The target is the FAD assembly factor SdhE, from unclassified Gammaproteobacteria: MLVDNISKLRWRCRRGMRELDSVLINFLDNFFVDLNQEEKEMFASLLELPDPDLHSFILGNKLSDNEVLVNLLKLIRSSIKSIN

The starting antibody Fv, with VH and VL each numbered sequentially: VH: QVQLVQSGAEVKKPGASVKVSCKASGYTFGSYHFSWVRQAPGQGIEWMGWISPDDGSTNYAQKVQGRVTMTTDRSTSTAYMDLRSLRSDDTAVYYCARRHLKIDEDTGELIPLYVWGQGTTVTVSS VL: DVVMTQSPLSLPVTLGQPASISCRSSQSLVNSSGYINLNWFQQRPGQSPRRLIYKASNRDSGVPDRFSGSGSGTDFTLKISRVEAEDVGFYYCMQDMGLPWTFGGGTKVEIK

Co-folded model of the target and the binder:
């Protein structure tokens, strides 16, 4: 599946948790296009995680040893401040 | 820091061609099209085209369609713009530009930034 | 493509006086998340463009507070509260809602 299907990705951002959904949708709408292909694929993979894991990565402080995910999480977490 | 460094100035005769290079350096978190624009003396910015580094797809402005070829070399992070059959009205400063993401050091905000090359002056004269 | 229309094209201003530049887009620049995809660039003589304003009203780092942007949707304004000699040059609005990026025709600010 190609990460170019934005409508499908947007639908997957809806987890039923208001704060998490807002962060994911805001990032997709405003910053996803600026990701490189590896980061886009990581974002799509991130959306396949169970909600508790996704929540811990995005809104908590869960760590990873995957460098691409670490960098992507920095971007997503920084985008929260851009919602302001 | 992301930087775009362009090749040096060129003086060409009508009918010749010019190939301008644009080397990107520094780490970026995003991938975006390389855009090429030009600015004739005393004029505004004219879009020439873009190229996607992901798949090599291009879109060219109609005014230069058929005379321009844009390419990239991913191994050297370099974009190229080849303009053929030069005319005197191709005299301009040519810029490459790229959008990338940055986390603002002061606010922590995620911002799209634009990086411009320093410009390449192309003079077409007999 | 999104058409960007600037006015005026030429703006002679007395030092210390305000300047105002208008920009209109052929379609809304506000995305579904409320992000406003309108930028203002300054180009001083002999230099590459420099971004002044992003998201219609946010000043970029190091931009003097005499520059302010406003507007939403399709109508946008850049204001310089007190023009200084270093403000001479061209000013462009630019949309980055999608490719291709498109620019207004530019406004030449000069001291009269």
């Amino acid at each position: 599946m190609l990460v170019d299907n934005i409508s499908k990705l947007r639908w997957r951002c809806r987890r039923g948790m208001r704060e998490l959904d807002s962060v994911l949708i805001n990032f997709l709408d405003n910053f996803f296009v600026d990701l490189n292909q590896e980061e886009k694929e990581m974002f799509a993979s991130l959306l396949e995680l169970p909600d508790p894991d996704l929540h811990s990565f995005i809104l908590g402080n869960k760590l990873s040893d995957n460098e691409v995910l670490v960098n992507l999480l920095k971007l997503i977490r920084s985008s929260i401040k851009s919602i302001n | 820091q992301v930087q775009l460094v362009q090749s040096g100035a060129e003086v060409k005769k009508p009918g010749a061609s010019v190939k301008v290079s644009c080397k990107a350096s520094g780490y970026t978190f995003g991938s975006y099209h390389f855009s090429w624009v030009r600015q004739a003396p005393g004029q505004g910015i004219e879009w020439m085209g873009w190229i996607s580094p992901d798949d090599g797809s291009t879109n060219y402005a109609q005014k230069v369609q058929g005379r321009v070829t844009m390419t990239t070399d991913r191994s050297t992070s370099t974009a190229y713009m080849d303009l053929r059959s030069l005319r005197s009205d191709d005299t301009a400063v040519y810029y490459c530009a790229r959008r990338h993401l940055k986390i603002d050091e002061d606010t922590g905000e995620l911002i799209p930034l634009y990086v411009w090359g320093q410009g390449t002056t192309v003079t077409v004269s007999s | 493509d999104v058409v960007m229309t600037q006015s005026p094209l030429s703006l002679p201003v007395t030092l210390g006086q305000p300047a105002s530049i208008s920009c209109r887009s052929s379609q809304s620049l506000v995305n579904s998340s409320g992000y406003i995809n309108l930028n203002w660039f300054q180009q001083r003589p002999g230099q590459s463009p420099r971004r002044l304003i992003y998201k219609a009203s946010n000043r970029d780092s190091g931009v003097p507070d005499r520059f302010s942007g406003s507007g939403s949707g399709t109508d946008f304004t850049l204001k310089i509260s007190r023009v200084e000699a270093e403000d001479v040059g061209f000013y462009y609005c630019m949309q980055d809602m999608g490719l291709p990026w498109t620019f207004g025709g530019g406004t030449k600010v000069e001291i009269k």

Every structure and every change in binding described here is a prediction, not a measurement.

## Mutant 1: VH Tyr32 and Leu101

VH Tyr32 to His is paired with VH Leu101 to Phe. In the parent, here the starting design, the tyrosine grazes the target's Val33 and Asp34, and the leucine in CDR-H3 packs against its Phe31 and Asp34.

The pair is computed to be strongly unfavorable and is dropped. No reliable pose emerges. A phenyl ring may be too bulky for the leucine's place, but the histidine could share the blame.

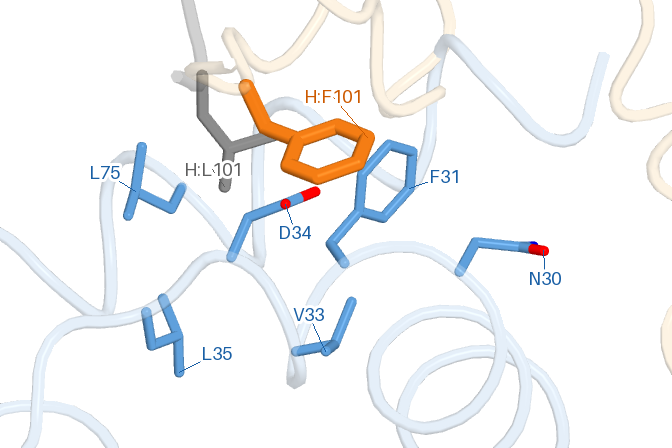
VH Leu101 to Phe, overlaid on the parent's pose near target Phe31 and Asp34, with the old side chain gray, the new one orange and target residues blue. Here and below, any dashes link polar atoms that lie close in one sampled model; some don't hold up in repeat predictions, and the text doesn't count them.

## Mutant 2: VL Ser32

The mutation is VL Ser32 to Glu, in CDR-L1. The serine hydrogen-bonds to the target's Asp29.

The modelled interface improves, and this mutant becomes the parent. Glutamate forms salt bridges with the target's Arg10 and Arg14, while VH Pro112 comes to rest on target Phe31. The longer, acidic side chain probably wins by reaching positive charges that serine leaves unused.

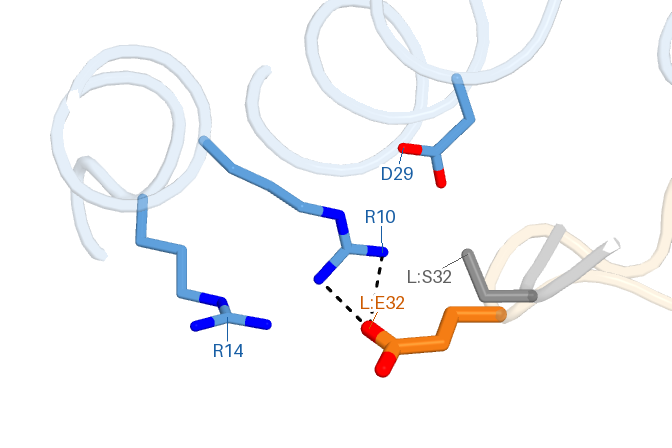
VL Ser32 to Glu, with target Arg10, Arg14 and Asp29.

## Mutant 3: VL Tyr35

VL Tyr35 to Arg replaces a CDR-L1 ring that lies against the target's Asn30.

The mutant is inferior by the score, so tyrosine stays. Arginine still touches Asn30, but VL Glu32 now sits near the like charge of target Asp29, and VH Arg99 loses a hydrogen bond to the Asn30 backbone. A flexible chain seems to seat the loop less well than the ring does.

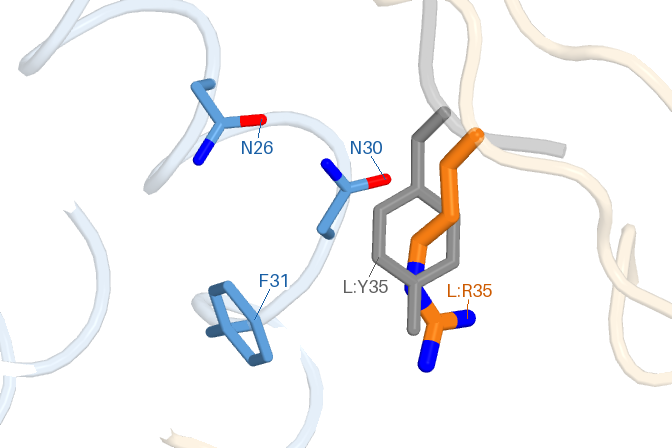
VL Tyr35 to Arg, with target Asn26, Asn30 and Phe31.

## Mutant 4: VH Leu101

VH Leu101 to Pro alters the residue packed against the target's Phe31 and Asp34.

This is predicted to be very harmful, and the parent stands. The complex cannot be modelled with confidence. Proline lacks leucine's reach and constrains the backbone, either of which could unseat CDR-H3.

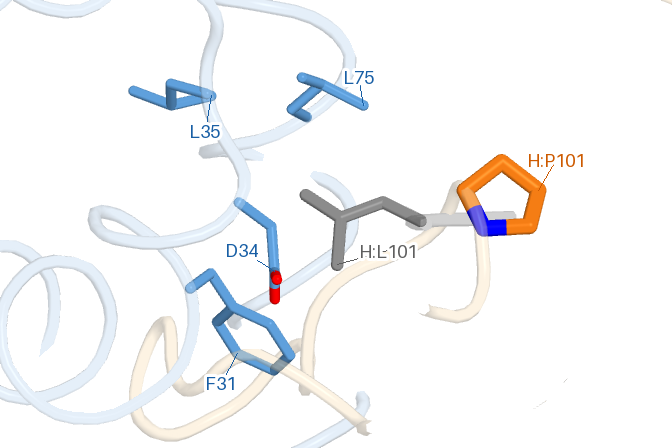
VH Leu101 to Pro, overlaid on the parent's pose near target Phe31 and Asp34.

## Mutant 5: VH Arg99 and Leu101

VH Arg99 to Val accompanies VH Leu101 to Val. The arginine forms a salt bridge with the target's Asp34 and a hydrogen bond to its Asn30 backbone; the leucine rests on Phe31 and Asp34.

The modelled interface deteriorates sharply, and neither valine is kept. Again there is no dependable pose. Lost charge pairing and shortened hydrophobic reach are both plausible causes, and cannot be separated here.

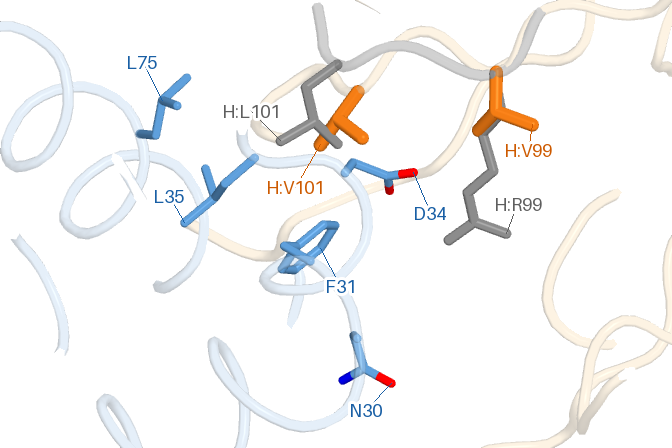
VH Arg99 to Val and Leu101 to Val, overlaid on the parent's pose near target Asn30, Phe31 and Asp34.

## Mutant 6: VH Phe29 and Pro53

The mutations are VH Phe29 to His and VH Pro53 to Ala. The phenylalanine, in CDR-H1, packs on the target's Leu75, whereas the CDR-H2 proline has no lasting target contact.

Together they are computed to be favorable, and both pass into the parent. Histidine only brushes target Asn36, Glu39 and Asn71, and alanine makes no steady contact. VH Ser31 gains packing on target Asp34, but VH Asp54 and Pro112 lose contacts. These exchanges do not readily explain the gain.

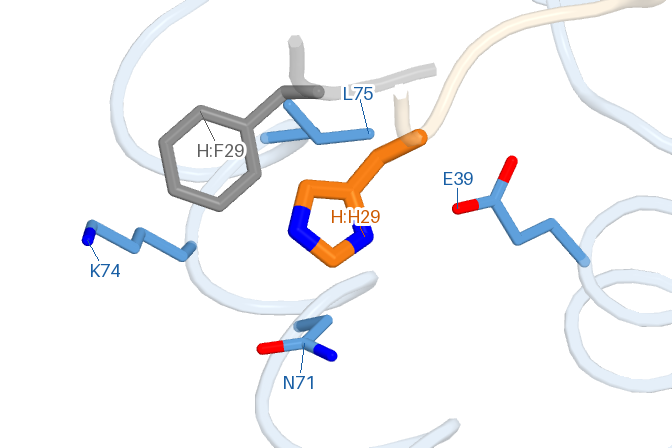
VH Phe29 to His, with target Glu39, Asn71, Lys74 and Leu75.

## Mutant 7: VL Pro100

VL Pro100 to Asn changes a CDR-L3 residue with no steady hold on the target.

The mutation is predicted to be helpful and is carried forward. Asparagine also stays clear of the target, but neighboring VL Leu99 now packs on target Val33. Removing proline's backbone constraint may let the loop settle closer.

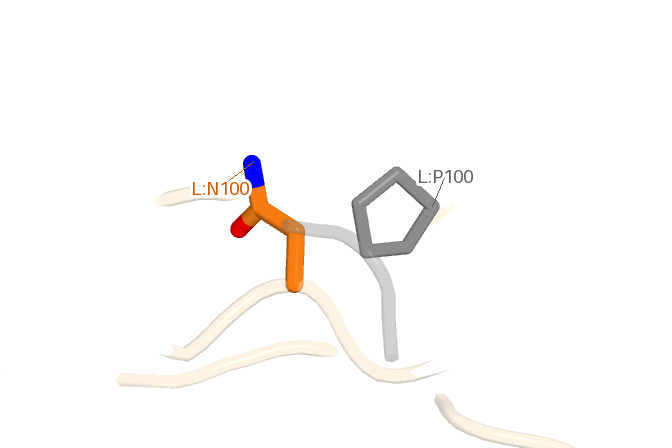
VL Pro100 to Asn, with the parent overlaid on the mutant's pose and no target residue near enough to draw.

## Mutant 8: VH Arg99 and VL Leu99

VH Arg99 to Thr is combined with VL Leu99 to Met. The arginine engages the target's Asp34 and Asn30 backbone, and the leucine touches its Val33.

This mutant is far inferior by the score and is discarded. Methionine keeps the Val33 contact, and threonine still touches Asp34, but the salt bridge and backbone hydrogen bond are gone. Their loss is the likelier cause, although the arginine mutation is not tested alone.

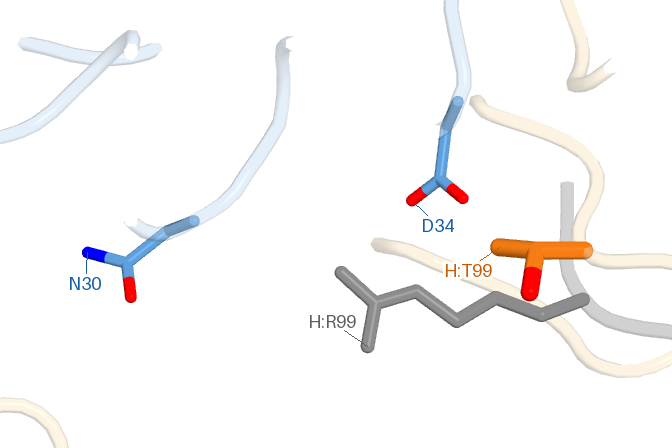
VH Arg99 to Thr, with target Asn30 and Asp34.

## Mutant 9: VL Tyr35 and Asn37

Here VL Tyr35 to Leu joins VL Asn37 to Ser. In the current parent, the tyrosine spans the target's Asn30, Phe31 and Ser82, and the asparagine hydrogen-bonds to Asn30.

The combination is predicted to be very harmful and is not adopted. Leucine retains only Asn30, and serine loses steady contact. VL Glu32 also gives up its salt bridge to target Arg14, suggesting that the two smaller residues loosen CDR-L1 more widely.

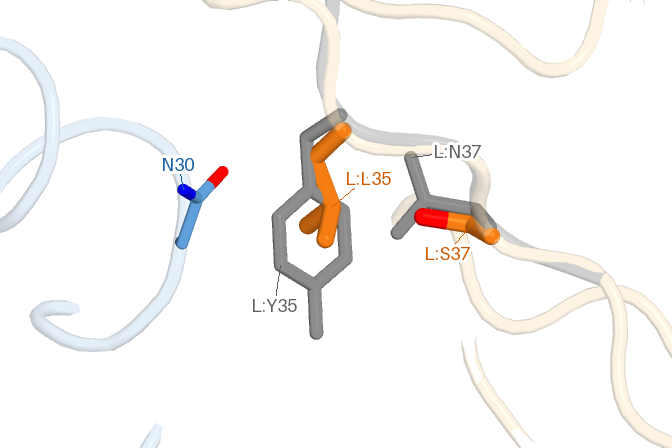
VL Tyr35 to Leu and Asn37 to Ser near target Asn30, with the parent overlaid on the mutant's pose.

## Mutant 10: VL Asn31 and Tyr35

VL Asn31 to Leu comes with VL Tyr35 to Phe. The asparagine lightly touches the target's Asn26, Asp29 and Asn30, while the tyrosine covers Asn30, Phe31 and Ser82.

The modelled interface deteriorates greatly, leaving the parent in place. Both new residues merely skim Asn30, and VH Leu110 loses a backbone hydrogen bond to target Ser78. Both mutations remove polar groups, which probably suits this polar helix face poorly.

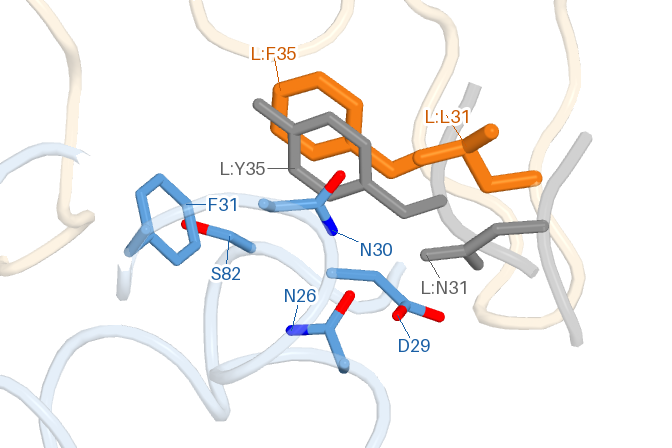
VL Asn31 to Leu and Tyr35 to Phe, with target Asn26, Asp29, Asn30, Phe31 and Ser82.

## Mutant 11: VL Asn31

VL Asn31 to Ser shortens the side chain that grazes the target's Asn26, Asp29 and Asn30.

The mutation is predicted to be harmless but no real help, so asparagine remains. Serine hydrogen-bonds to Asn30, and VL Ser33 gains a bond to Asn26. Either small polar residue apparently serves here.

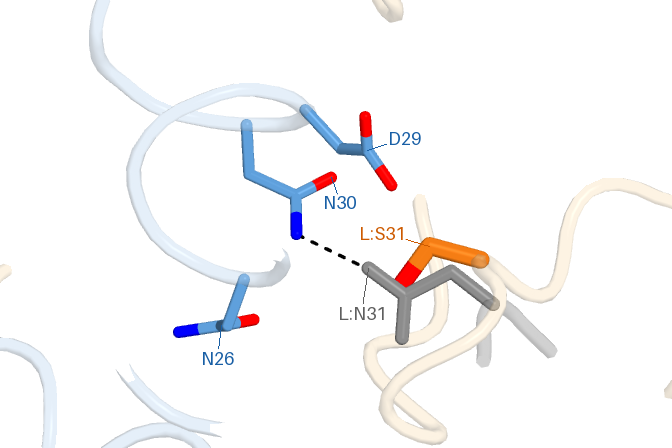
VL Asn31 to Ser, with target Asn26, Asp29 and Asn30.

## Mutant 12: VL Glu32 and Asn37

VL Glu32 to Ser is made alongside VL Asn37 to Thr. The glutamate pairs with the target's Arg10 and Arg14 and packs on Ile25; the asparagine bonds to Asn30.

The result is computed to be unfavorable, and the parent is retained. Serine returns to target Asp29, and threonine makes no steady contact. Given mutant 2, the missing salt bridges probably account for at least part of the loss.

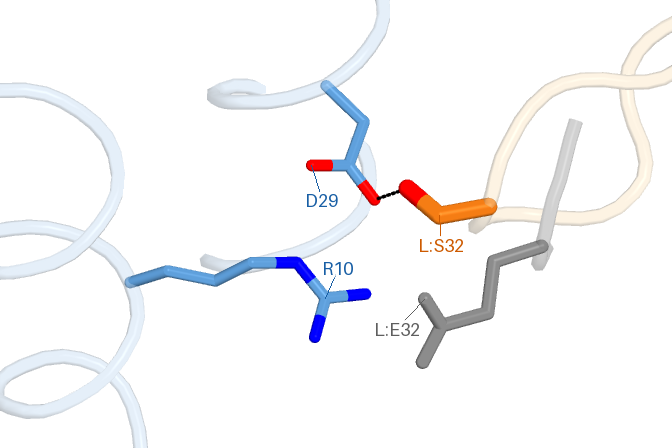
VL Glu32 to Ser near target Arg10 and Asp29, with the parent overlaid on the mutant's pose.

## Mutant 13: VL Tyr35

VL Tyr35 to Ser removes the ring lying across the target's Asn30, Phe31 and Ser82.

By the score the mutant is inferior, and it is set aside. Serine hydrogen-bonds to Asn30 but misses the other residues, and VL Lys55 loses its bond to the Ser82 backbone. A hydroxyl alone seems unable to replace the ring's broad coverage.

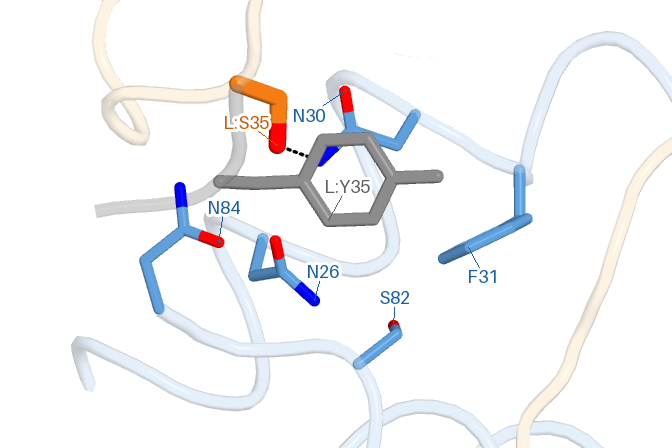
VL Tyr35 to Ser, with target Asn26, Asn30, Phe31 and Ser82.

## Mutant 14: VH Leu110

The mutation is VH Leu110 to Trp, in CDR-H3. The leucine nestles among the target's Phe31, Leu75, Ser78 and Ser79, with its backbone hydrogen-bonded to Ser78 and Ser82.

Tryptophan is computed to be highly unfavorable, so leucine stays. No trustworthy pose is found. The indole is probably too large for this recess between helices.

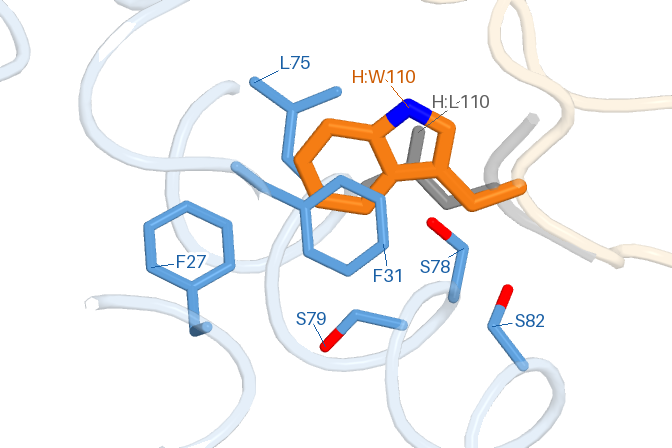
VH Leu110 to Trp, with target Phe27, Phe31, Leu75, Ser78, Ser79 and Ser82.

## Mutant 15: VL Glu32 and Tyr35

VL Glu32 to Trp is paired with VL Tyr35 to Asn. The glutamate holds the target's Arg10, Arg14 and Ile25, and the tyrosine its Asn30, Phe31 and Ser82.

The modelled interface deteriorates severely, and both mutations are dropped. Tryptophan packs on Arg10 but cannot form salt bridges. Asparagine bonds to target Asn26 and Asn30 but reaches neither Phe31 nor Ser82. The new contacts seem poor compensation for the charge and ring lost.

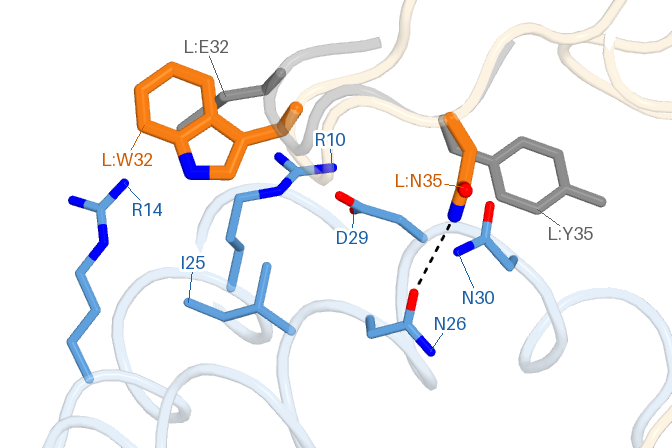
VL Glu32 to Trp and Tyr35 to Asn near target Arg10, Arg14, Asn26 and Asn30, with the parent overlaid on the mutant's pose.

## Mutant 16: VH His29 and Leu110

VH His29 to Asn accompanies VH Leu110 to Met. The histidine now hydrogen-bonds to the target's Glu39, and the leucine fills the recess by Phe31 and Leu75.

The pair is predicted to be harmful and is not kept. Asparagine loses the Glu39 bond. Methionine occupies the recess and also touches target Phe27, but the backbone bond to Ser78 disappears. Either lost bond could contribute.

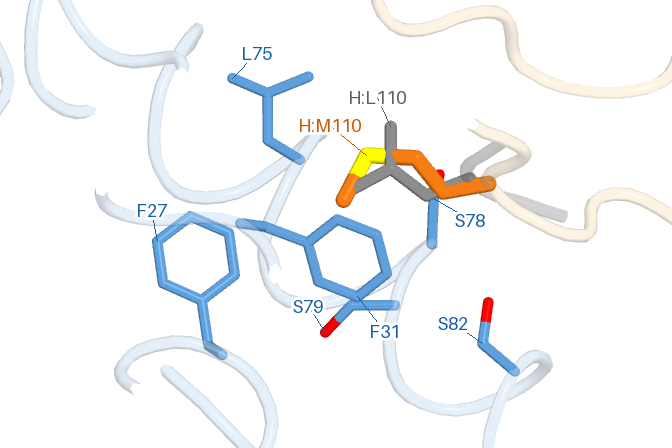
VH Leu110 to Met, with target Phe27, Phe31, Leu75 and Ser78.

## Mutant 17: VH Ser31 and Leu110

VH Ser31 to Arg is combined with VH Leu110 to Asn. The serine packs on the target's Asp34 and shares a backbone hydrogen bond with it; the leucine sits against Phe31, Leu75, Ser78 and Ser79.

The mutant is much inferior by the score, and the parent stands. The pose shifts, and neither new residue keeps a steady contact. A polar amide is probably ill suited to the leucine's largely hydrophobic site, though the arginine may also interfere.

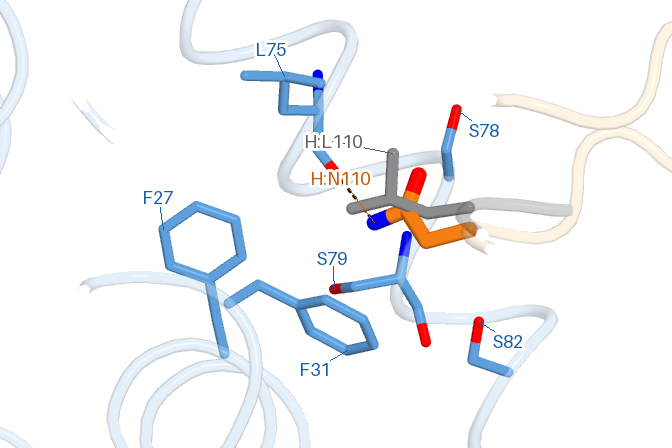
VH Leu110 to Asn, with target Phe31, Leu75, Ser78 and Ser79.

## Mutant 18: VH Gly30 and VL Ala56

The mutations are VH Gly30 to Thr and VL Ala56 to Gly. The CDR-H1 glycine skims the target's Asp34, Leu35, Asn36 and Glu39, while the CDR-L2 alanine has no lasting contact.

The modelled interface improves, and both are kept. Threonine only grazes Asp34, and the new glycine stays off the target. Elsewhere, VH Asp54 bonds to the backbone of target Gln37 and VL Tyr35 extends onto target Asn26, while VH Ser31 releases Asp34. The benefit seems indirect and cannot be assigned to either mutation.

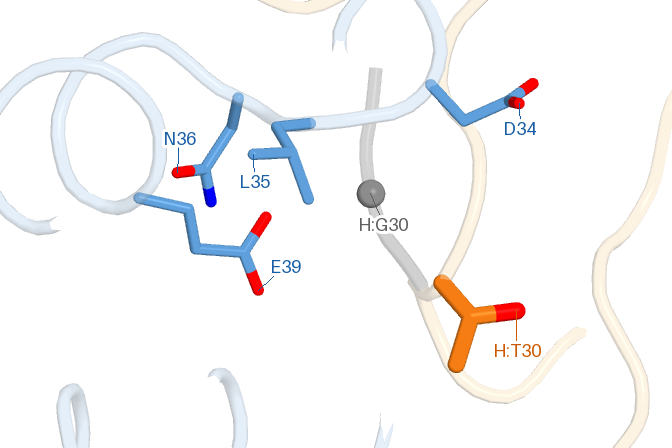
VH Gly30 to Thr, with target Asp34, Leu35, Asn36 and Glu39.

## The resulting design

Mutant 18 is the best overall, far superior to the starting design by the score and with a confidently modelled interface. It carries VH His29, Thr30 and Ala53, and VL Glu32, Gly56 and Asn100.

Its sequence: VH: QVQLVQSGAEVKKPGASVKVSCKASGYTHTSYHFSWVRQAPGQGIEWMGWISADDGSTNYAQKVQGRVTMTTDRSTSTAYMDLRSLRSDDTAVYYCARRHLKIDEDTGELIPLYVWGQGTTVTVSS VL: DVVMTQSPLSLPVTLGQPASISCRSSQSLVNESGYINLNWFQQRPGQSPRRLIYKGSNRDSGVPDRFSGSGSGTDFTLKISRVEAEDVGFYYCMQDMGLNWTFGGGTKVEIK

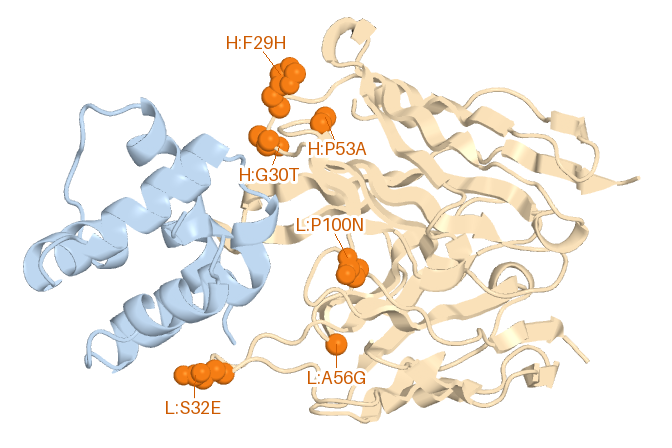
The final complex, with the target pale blue, the binder pale orange and side chains that differ from the start as orange spheres.

The predictions favor a CDR-H3 with two leucines: VH Leu101 against target Phe31 and Asp34, and VH Leu110 among target Phe31, Leu75, Ser78 and Ser79. Beside them, VH Arg99 supplies a long, positive side chain for target Asp34 and the Asn30 backbone.

In CDR-L1 they favor glutamate at VL 32, facing target Arg10 and Arg14, and tyrosine at VL 35, spanning target Asn26, Asn30, Phe31 and Ser82. Asparagine or serine suits VL 31, and asparagine at VL 37 reaches target Asn30 where serine and threonine do not. Changes in loop residues that hardly touch the target, such as VL Pro100 to Asn, can also improve predicted binding.

The things to avoid, by these predictions, are proline at VH 101, tryptophan at VH 110, and loss of the VL Tyr35 ring or the VL Glu32 charge. On the weaker evidence of paired mutations, so are other replacements of the two leucines, removal of VH Arg99, and purely hydrophobic side chains facing the target's Asn26, Asp29 and Asn30.